The binder covered a surface of the target, a DUF3168 domain-containing protein from Microbacterium, where strands bearing aromatic and aliphatic side chains met proline-rich loops and a short helix near the amino terminus.

Target sequence: MTSWLTDERQEVADLLTEAGFSGTVHVPSVPLPPLAMVLPGSPYLDEGELFGERAMRLDIWVVAGQGDTPSLADGLDEQIAGIVQTLEGDGITVESVAQPITWKPANGSENLVSIISVRLLVRPPALTT

The starting design was a 63-residue minibinder with two helices joined by a loop: SGELSEEELEILESIMQYGDMVMQIAEMYENGDENVSEEHLKRSIESFRNFTPEMLEELAALQ

Folding the sequences together gives this model.
């Protein structure tokens, strides 16, 4: 009972979660790293390549977890590498990976975050029924 | 009850937290952070404007 746009983002979040990268379509008030937030990109919808298709862009905010690595930056590099491999393995185009920034959620500590910008082809429901 | 469910609260909090993310990007831009351009800020605002209606639609679907 959500919009088809949210459903498309949820499919990507589920793909990441199945690959071990805690995907979500929300921005949690208390984010628990490691986390991948699958958010709208810019432009969110664009012309597709074939009739009946649209290009959808997403910005995936990767919130770093250190895990067993020596540093938070090394942990982030591992998350990015795995996420890129997962997305490209499913036919999603990775357009860029931004240099990390800090982000402090309202109810938490500072986090190291990178944004993976991606493009995928989608078929709006009215064209696929 | 007449109060919001945990799911409804999560959606509302998600909108607020995303807005805070955009405000932090704006602050980085104002402070001259080399990783944040004016175009990056404008795109972040556009993304937030696309996110908010989707979340409100999700909230409405829970009623």
């Amino acid at each position: 009972m959500t919009s088809w746009l949210t459903d498309e983002r949820q499919e990507v979040a589920d793909l990441l979660t199945e690959a071990g990268f805690s995907g979500t379509v929300h921005v949690p008030s208390v984010p628990l790293p490691p986390l991948a937030m699958v958010l709208p990109g810019s432009p969110y919808l664009d012309e597709g390549e074939l009739f009946g298709e649209r290009a959808m862009r997403l910005d995936i905010w990767v919130v770093a977890g250190q895990g067993d690595t020596p540093s938070l930056a090394d942990g982030l590099d591992e998350q990015i590498a795995g996420i890129v491999q997962t997305l490209e393995g499913d036919g999603i185009t990775v357009e860029s990976v931004a240099q990390p920034i800090t982000w402090k959620p309202a109810n938490g500590s500072e986090n190291l975050v990178s944004i993976i910008s991606v493009r995928l082809l989608v078929r709006p429901p009215a064209l696929t029924t | 009850s007449g109060e919001l469910s945990e799911e409804e609260l999560e959606i509302l909090e998600s909108i607020m937290q995303y807005g805070d993310m955009v405000m932090q990007i704006a602050e980085m831009y104002e402070n001259g952070d080399e990783n944040v351009s004016e175009e990056h800020l404008k795109r972040s605002i556009e993304s937030f404007r696309n996110f908010t209606p989707e979340m409100l639609e999700e909230l409405a679907a829970l009623q």

All structures and binding effects described here came from computation, with nothing measured in the laboratory. Each round made a single change to the working design, the best one so far.

Following A61L, the target was predicted to be bound about as well as by the starting design. The binder's Ala61, near the end of its second helix, rested against the target's Met1, and leucine did the same. The extra bulk found no new partner, and alanine stayed.

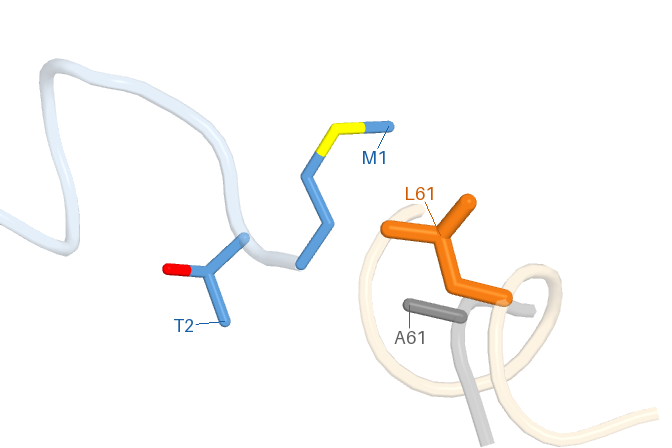
A61L beside the target's Met1 and Thr2, with the old side chain in gray, the new one in orange and target residues in blue. The close-ups each come from a single predicted structure, whose polar contacts are dashed; the description keeps to bonds found in a majority of the models.

F51S was predicted to improve binding, and it entered the working design. In the binder's second helix, Phe51 had lain against the target's Arg9, Leu39 and Pro40, whereas serine touched only Pro40. Meanwhile, the binder's Glu10 replaced Glu13 in hydrogen bonding to the target's Ser29, and the binder's Gln17 reached the target's Pro31 while losing a bond to Pro28. Removing the ring may have let the whole binder settle more comfortably.

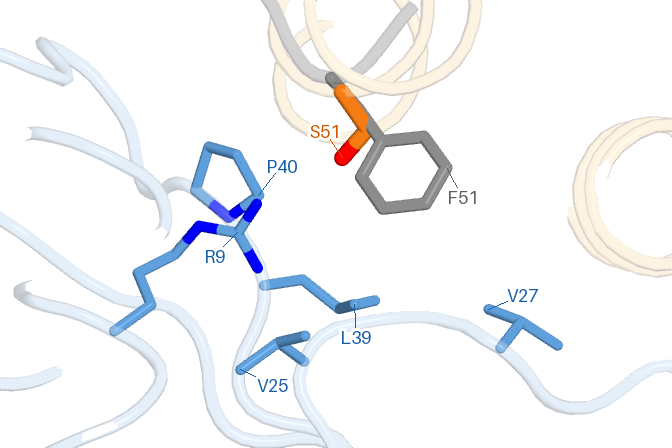
F51S with the target's Arg9, Leu39 and Pro40.

My read on the next change, N35W, was a predicted loss in affinity. Asn35, in the binder's loop, had only grazed the target's Gln99, Pro100 and Ile101. Tryptophan leaned on Gln99, but the binder's Arg43 lost contact with the target's Ile115. The large ring perhaps disturbed the neighboring fit, and asparagine was kept.

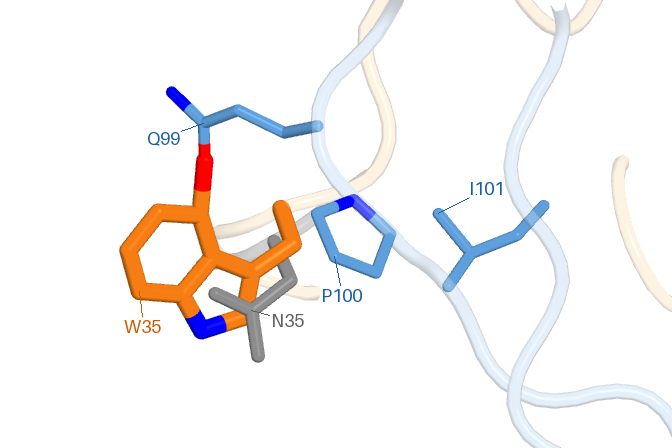
N35W with the target's Gln99, Pro100 and Ile101.

Bearing Q17E, the binder was expected to hold the target less strongly. Gln17, in its first helix, nestled among the target's Val27, Pro31, Trp103, Pro105 and Ala106, hydrogen bonding to the backbone of Ser29 and Ala106. Glutamate kept most of this but lost the Ser29 bond and the packing against Ala106. It lacks glutamine's side-chain hydrogen bond donor, and its charge plausibly suited these nonpolar surroundings poorly.

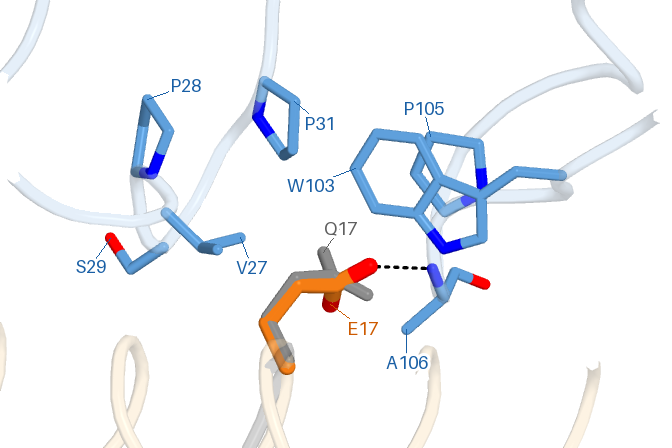
Q17E amid the target's Val27, Ser29, Pro31, Trp103, Pro105 and Ala106.

For Y18F, the computed result was a large loss in binding relative to the working design. The binder's Tyr18 had lain on the target's Val27 and Leu39, and with phenylalanine no reliable bound arrangement emerged. Only a hydroxyl had been removed, and since no hydrogen bond to the target had been seen for it, the contacts did not explain the loss.

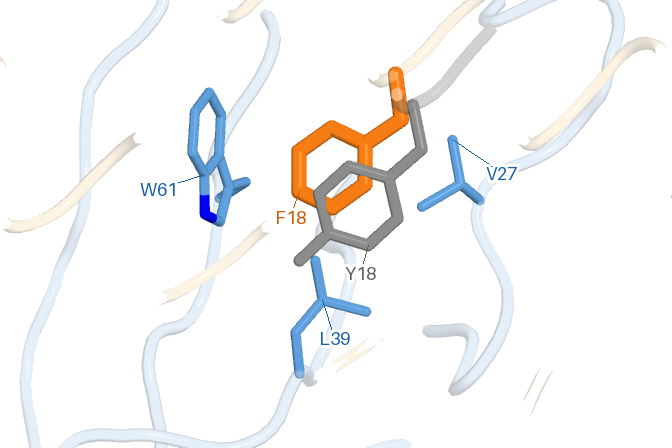
Y18F near the target's Val27, Leu39 and Trp61.

M21W was expected to be very detrimental to binding. Met21, in the binder's first helix, fitted against the target's Met37, Trp61 and Trp103, while the tryptophan variant could not be placed on the target with confidence. Methionine can bend around aromatic rings, and a rigid double ring may have been too much for the space.

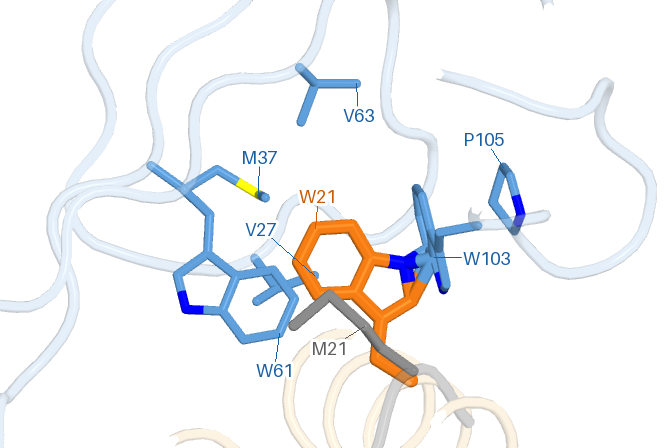
M21W among the target's Met37, Trp61 and Trp103.

After N50F, the target was predicted to be bound less well than by the working design. The binder's Asn50 touched the target's Pro40 and Tyr44 and hydrogen bonded to the backbone of Gly41. Phenylalanine preserved the packing but could not make that bond. The binder's Glu54 also gave up its salt bridge to the target's Arg9, though it gained bonds to Ser3. The polar amide seemed the better match here.

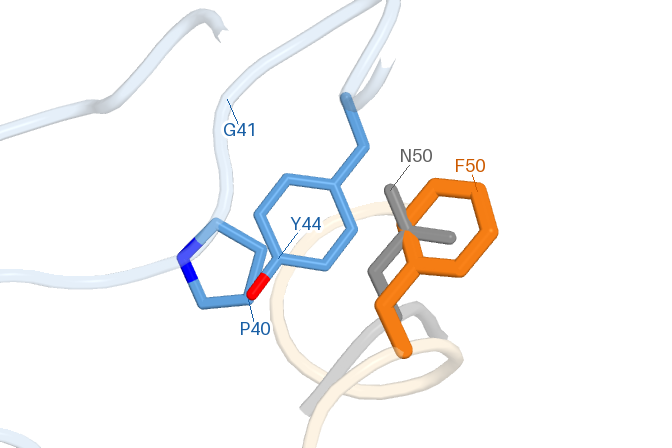
N50F with the target's Pro40, Gly41 and Tyr44.

E54Q was computed to impair binding severely. From the binder's second helix, Glu54 had hydrogen bonded to the target's Thr6 and Tyr44 and paired with the positive charge of Arg9. Glutamine, similar in shape but neutral, left the model without a trustworthy complex, suggesting that the carboxylate mattered.

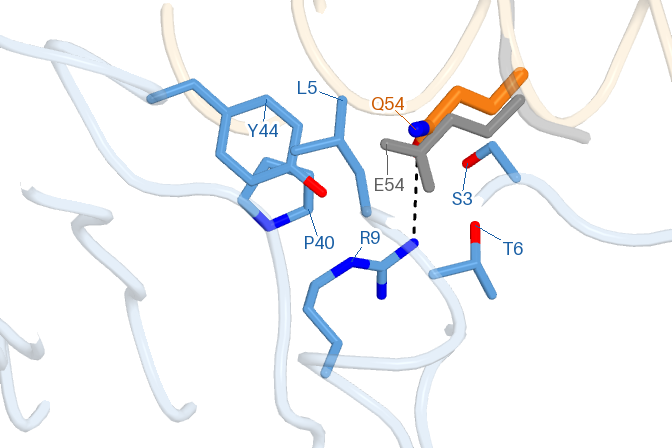
E54Q near the target's Thr6, Arg9 and Tyr44.

I read S47G as a large gain in predicted affinity, and it joined F51S in the working design. The binder's Ser47 had hydrogen bonded to the backbone of the target's Pro40, which glycine merely brushed. One helical turn away, the binder's Arg43 gained contact with the target's Asp59. Glycine usually destabilizes a helix, but having no side chain may have allowed a closer approach that outweighed both this cost and the lost bond.

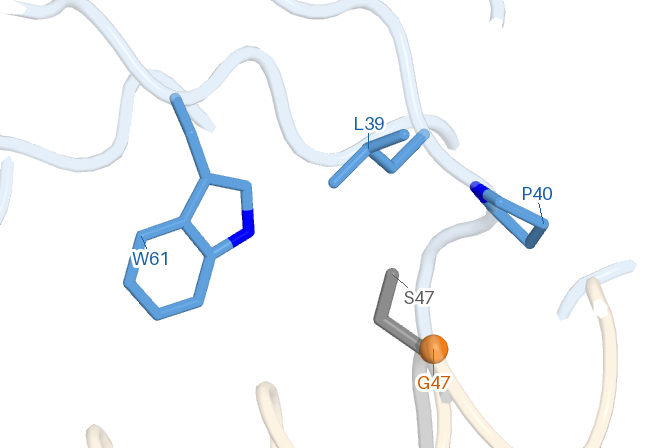
S47G beside the target's Leu39, Pro40 and Trp61.

With the E54A substitution, the binder was modelled as binding less strongly than the new working design. Alanine scarcely reached the target's Ser3 and Thr6, forfeiting glutamate's salt bridge, hydrogen bonds and packing against Leu5 and Tyr44. The binder's Glu58 also let go of the target's Thr2 and His26. As with glutamine, the missing carboxylate was a likely cause.

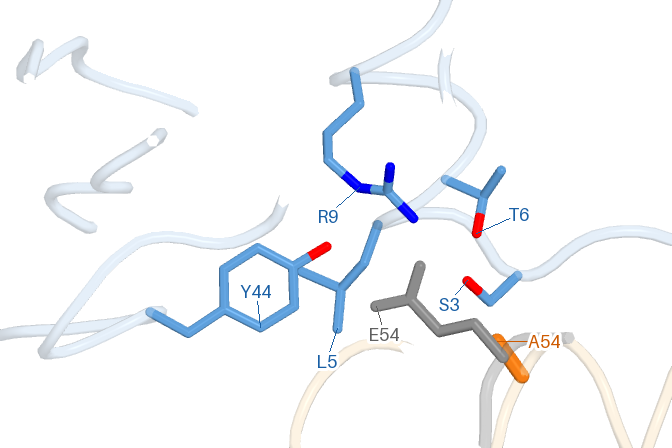
E54A with the target's Leu5, Thr6, Arg9 and Tyr44.

When I25L was examined, the prediction was a large drop in binding. Ile25, in the binder's first helix, spanned the target's Trp61 and Ile101, but leucine reached only Trp61. Although the binder's Met21 gained contacts, its Gln17 slipped off the target's Pro31 and Ala106. The two isomers branch at different carbons, so shape appeared to count for more than hydrophobicity alone.

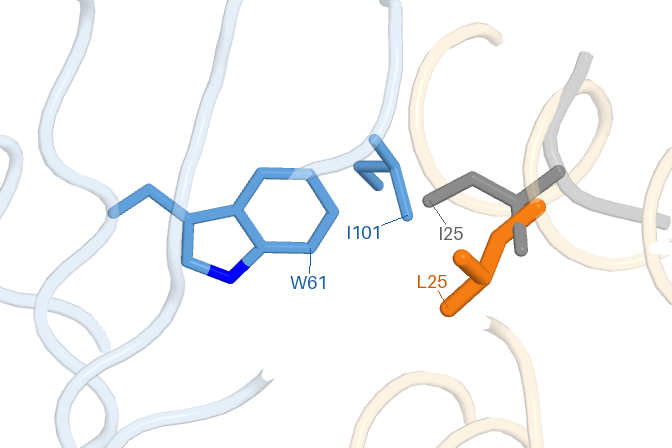
I25L against the target's Trp61 and Ile101.

E58D was expected to be harmful to binding. The binder's Glu58 rested on the target's Thr2 and hydrogen bonded to His26. Aspartate, equally charged but one carbon shorter, only skimmed Met1 and Thr2, and the binder's Glu54 lost its hold on the target's Leu5 and Tyr44. Reach was apparently needed to secure this end of the helix.

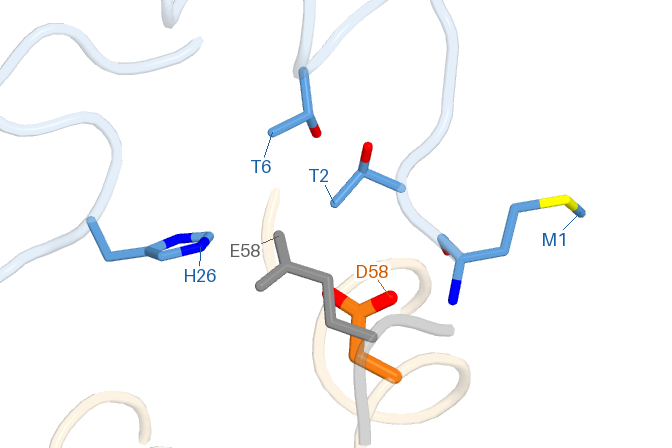
E58D near the target's Met1, Thr2 and His26.

Following M28Q, predicted binding was about level with the working design. The binder's Met28 had made only glancing contact with the target's Ile101 and Thr102, whereas glutamine hydrogen bonded to the Thr102 backbone. A new bond may earn little when it replaces bonds to water, and methionine was retained.

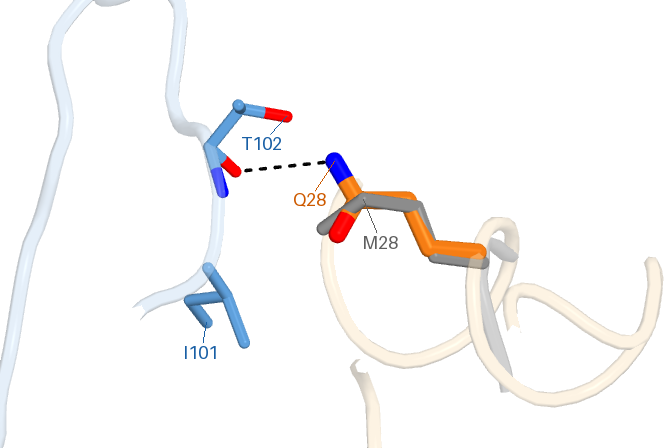
M28Q beside the target's Ile101 and Thr102.

M21F was predicted to weaken binding. Phenylalanine kept methionine's contacts with the target's Trp61 and Trp103 and added Val113. Farther off, however, the binder's Asn50 lost its bond to the target's Gly41, and the binder's Glu54 left the target's Leu5. The stiff ring may have nudged the binder out of position.

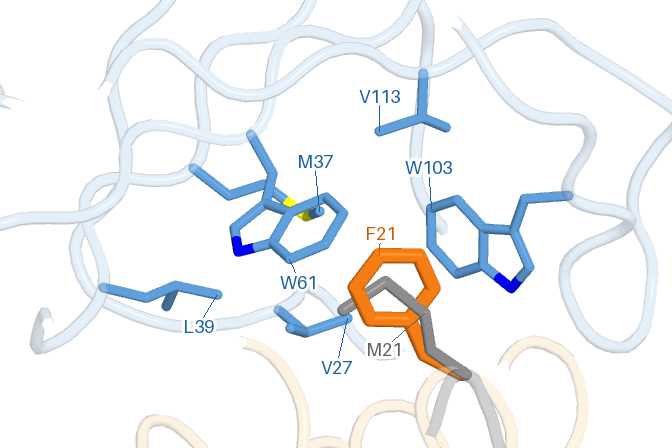
M21F among the target's Trp61, Trp103 and Val113.

My read on M21W, now tried with Gly47 in the binder, was again a large loss in computed affinity. This time a complex was modelled, with tryptophan touching the target's Met37 and Val113 as well as Trp61 and Trp103. Yet the binder's Glu10 lost its bond to the backbone of the target's Ser29, and the binder's Gln17 came away from the target's Pro31 and Ala106. Both aromatic replacements thus pointed to crowding, with the larger ring faring worse.

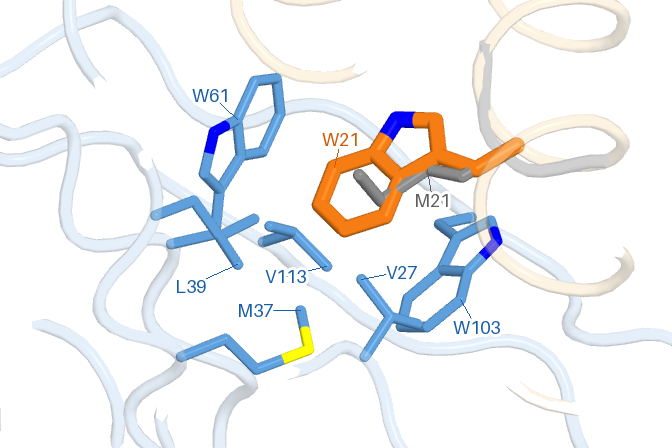
M21W with the target's Met37, Trp61, Trp103 and Val113.

Carrying A61M, the binder was expected to bind far less strongly. Methionine packed against the target's Met1, which alanine by then hardly touched, but distant contacts vanished between the binder's Gln17, Val36 and Arg43 and the target's Pro31, Ile101 and Ile115, respectively. Leucine had been tolerated here in the starting design, and the local contacts offered no clear reason for the loss.

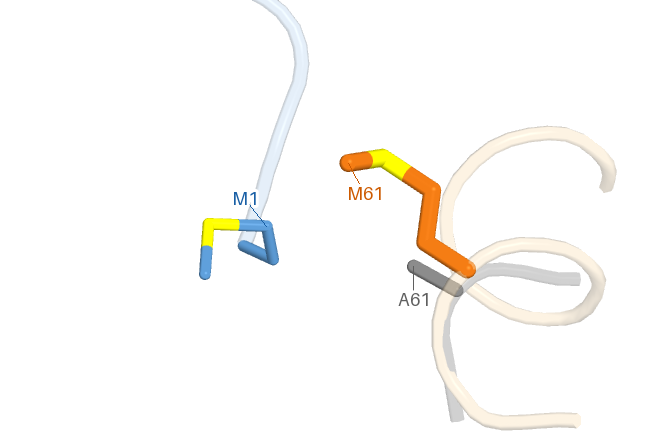
A61M next to the target's Met1.

The best design overall carried F51S and S47G and was predicted to bind far better than the start, with a confidently modelled interface: SGELSEEELEILESIMQYGDMVMQIAEMYENGDENVSEEHLKRSIEGFRNSTPEMLEELAALQ

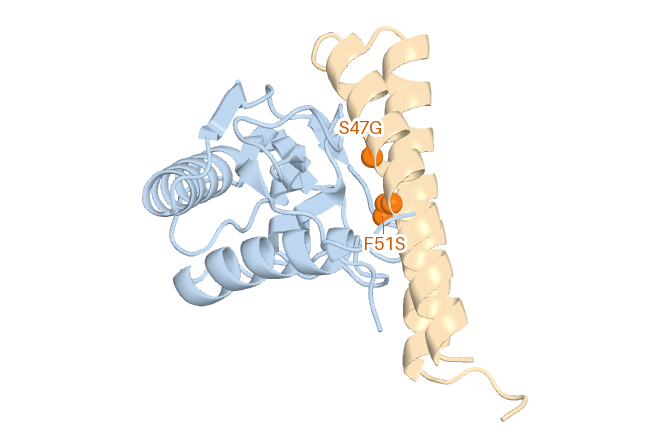
The final complex, with the target in pale blue, the binder in pale orange and the positions changed from the start shown as orange spheres.

For this target, the predictions favored a first helix with Gln17 bonding to the target's loop backbone, Tyr18 over the target's Val27 and Leu39, flexible Met21 against its two tryptophans and branched Ile25 across its Trp61 and Ile101. In the second helix they favored small residues at binder positions 47 and 51, facing the target's Pro40, along with an amide at 50 for the target's Gly41 and glutamates at 54 and 58 for its Arg9 and His26. The binder's Arg43, never varied, also ended in a salt bridge with the target's Asp59.

The predictions argued against aromatic rings at binder positions 21, 35, 50 and 51, an acid at 17, neutralizing Glu54, shortening Glu58, and even the close substitutions Y18F and I25L. Changes at 28 and 61 brought no computed gain. Above all, the predictions favored leaving room around the target's Pro40 while preserving the polar anchors at both ends of the interface.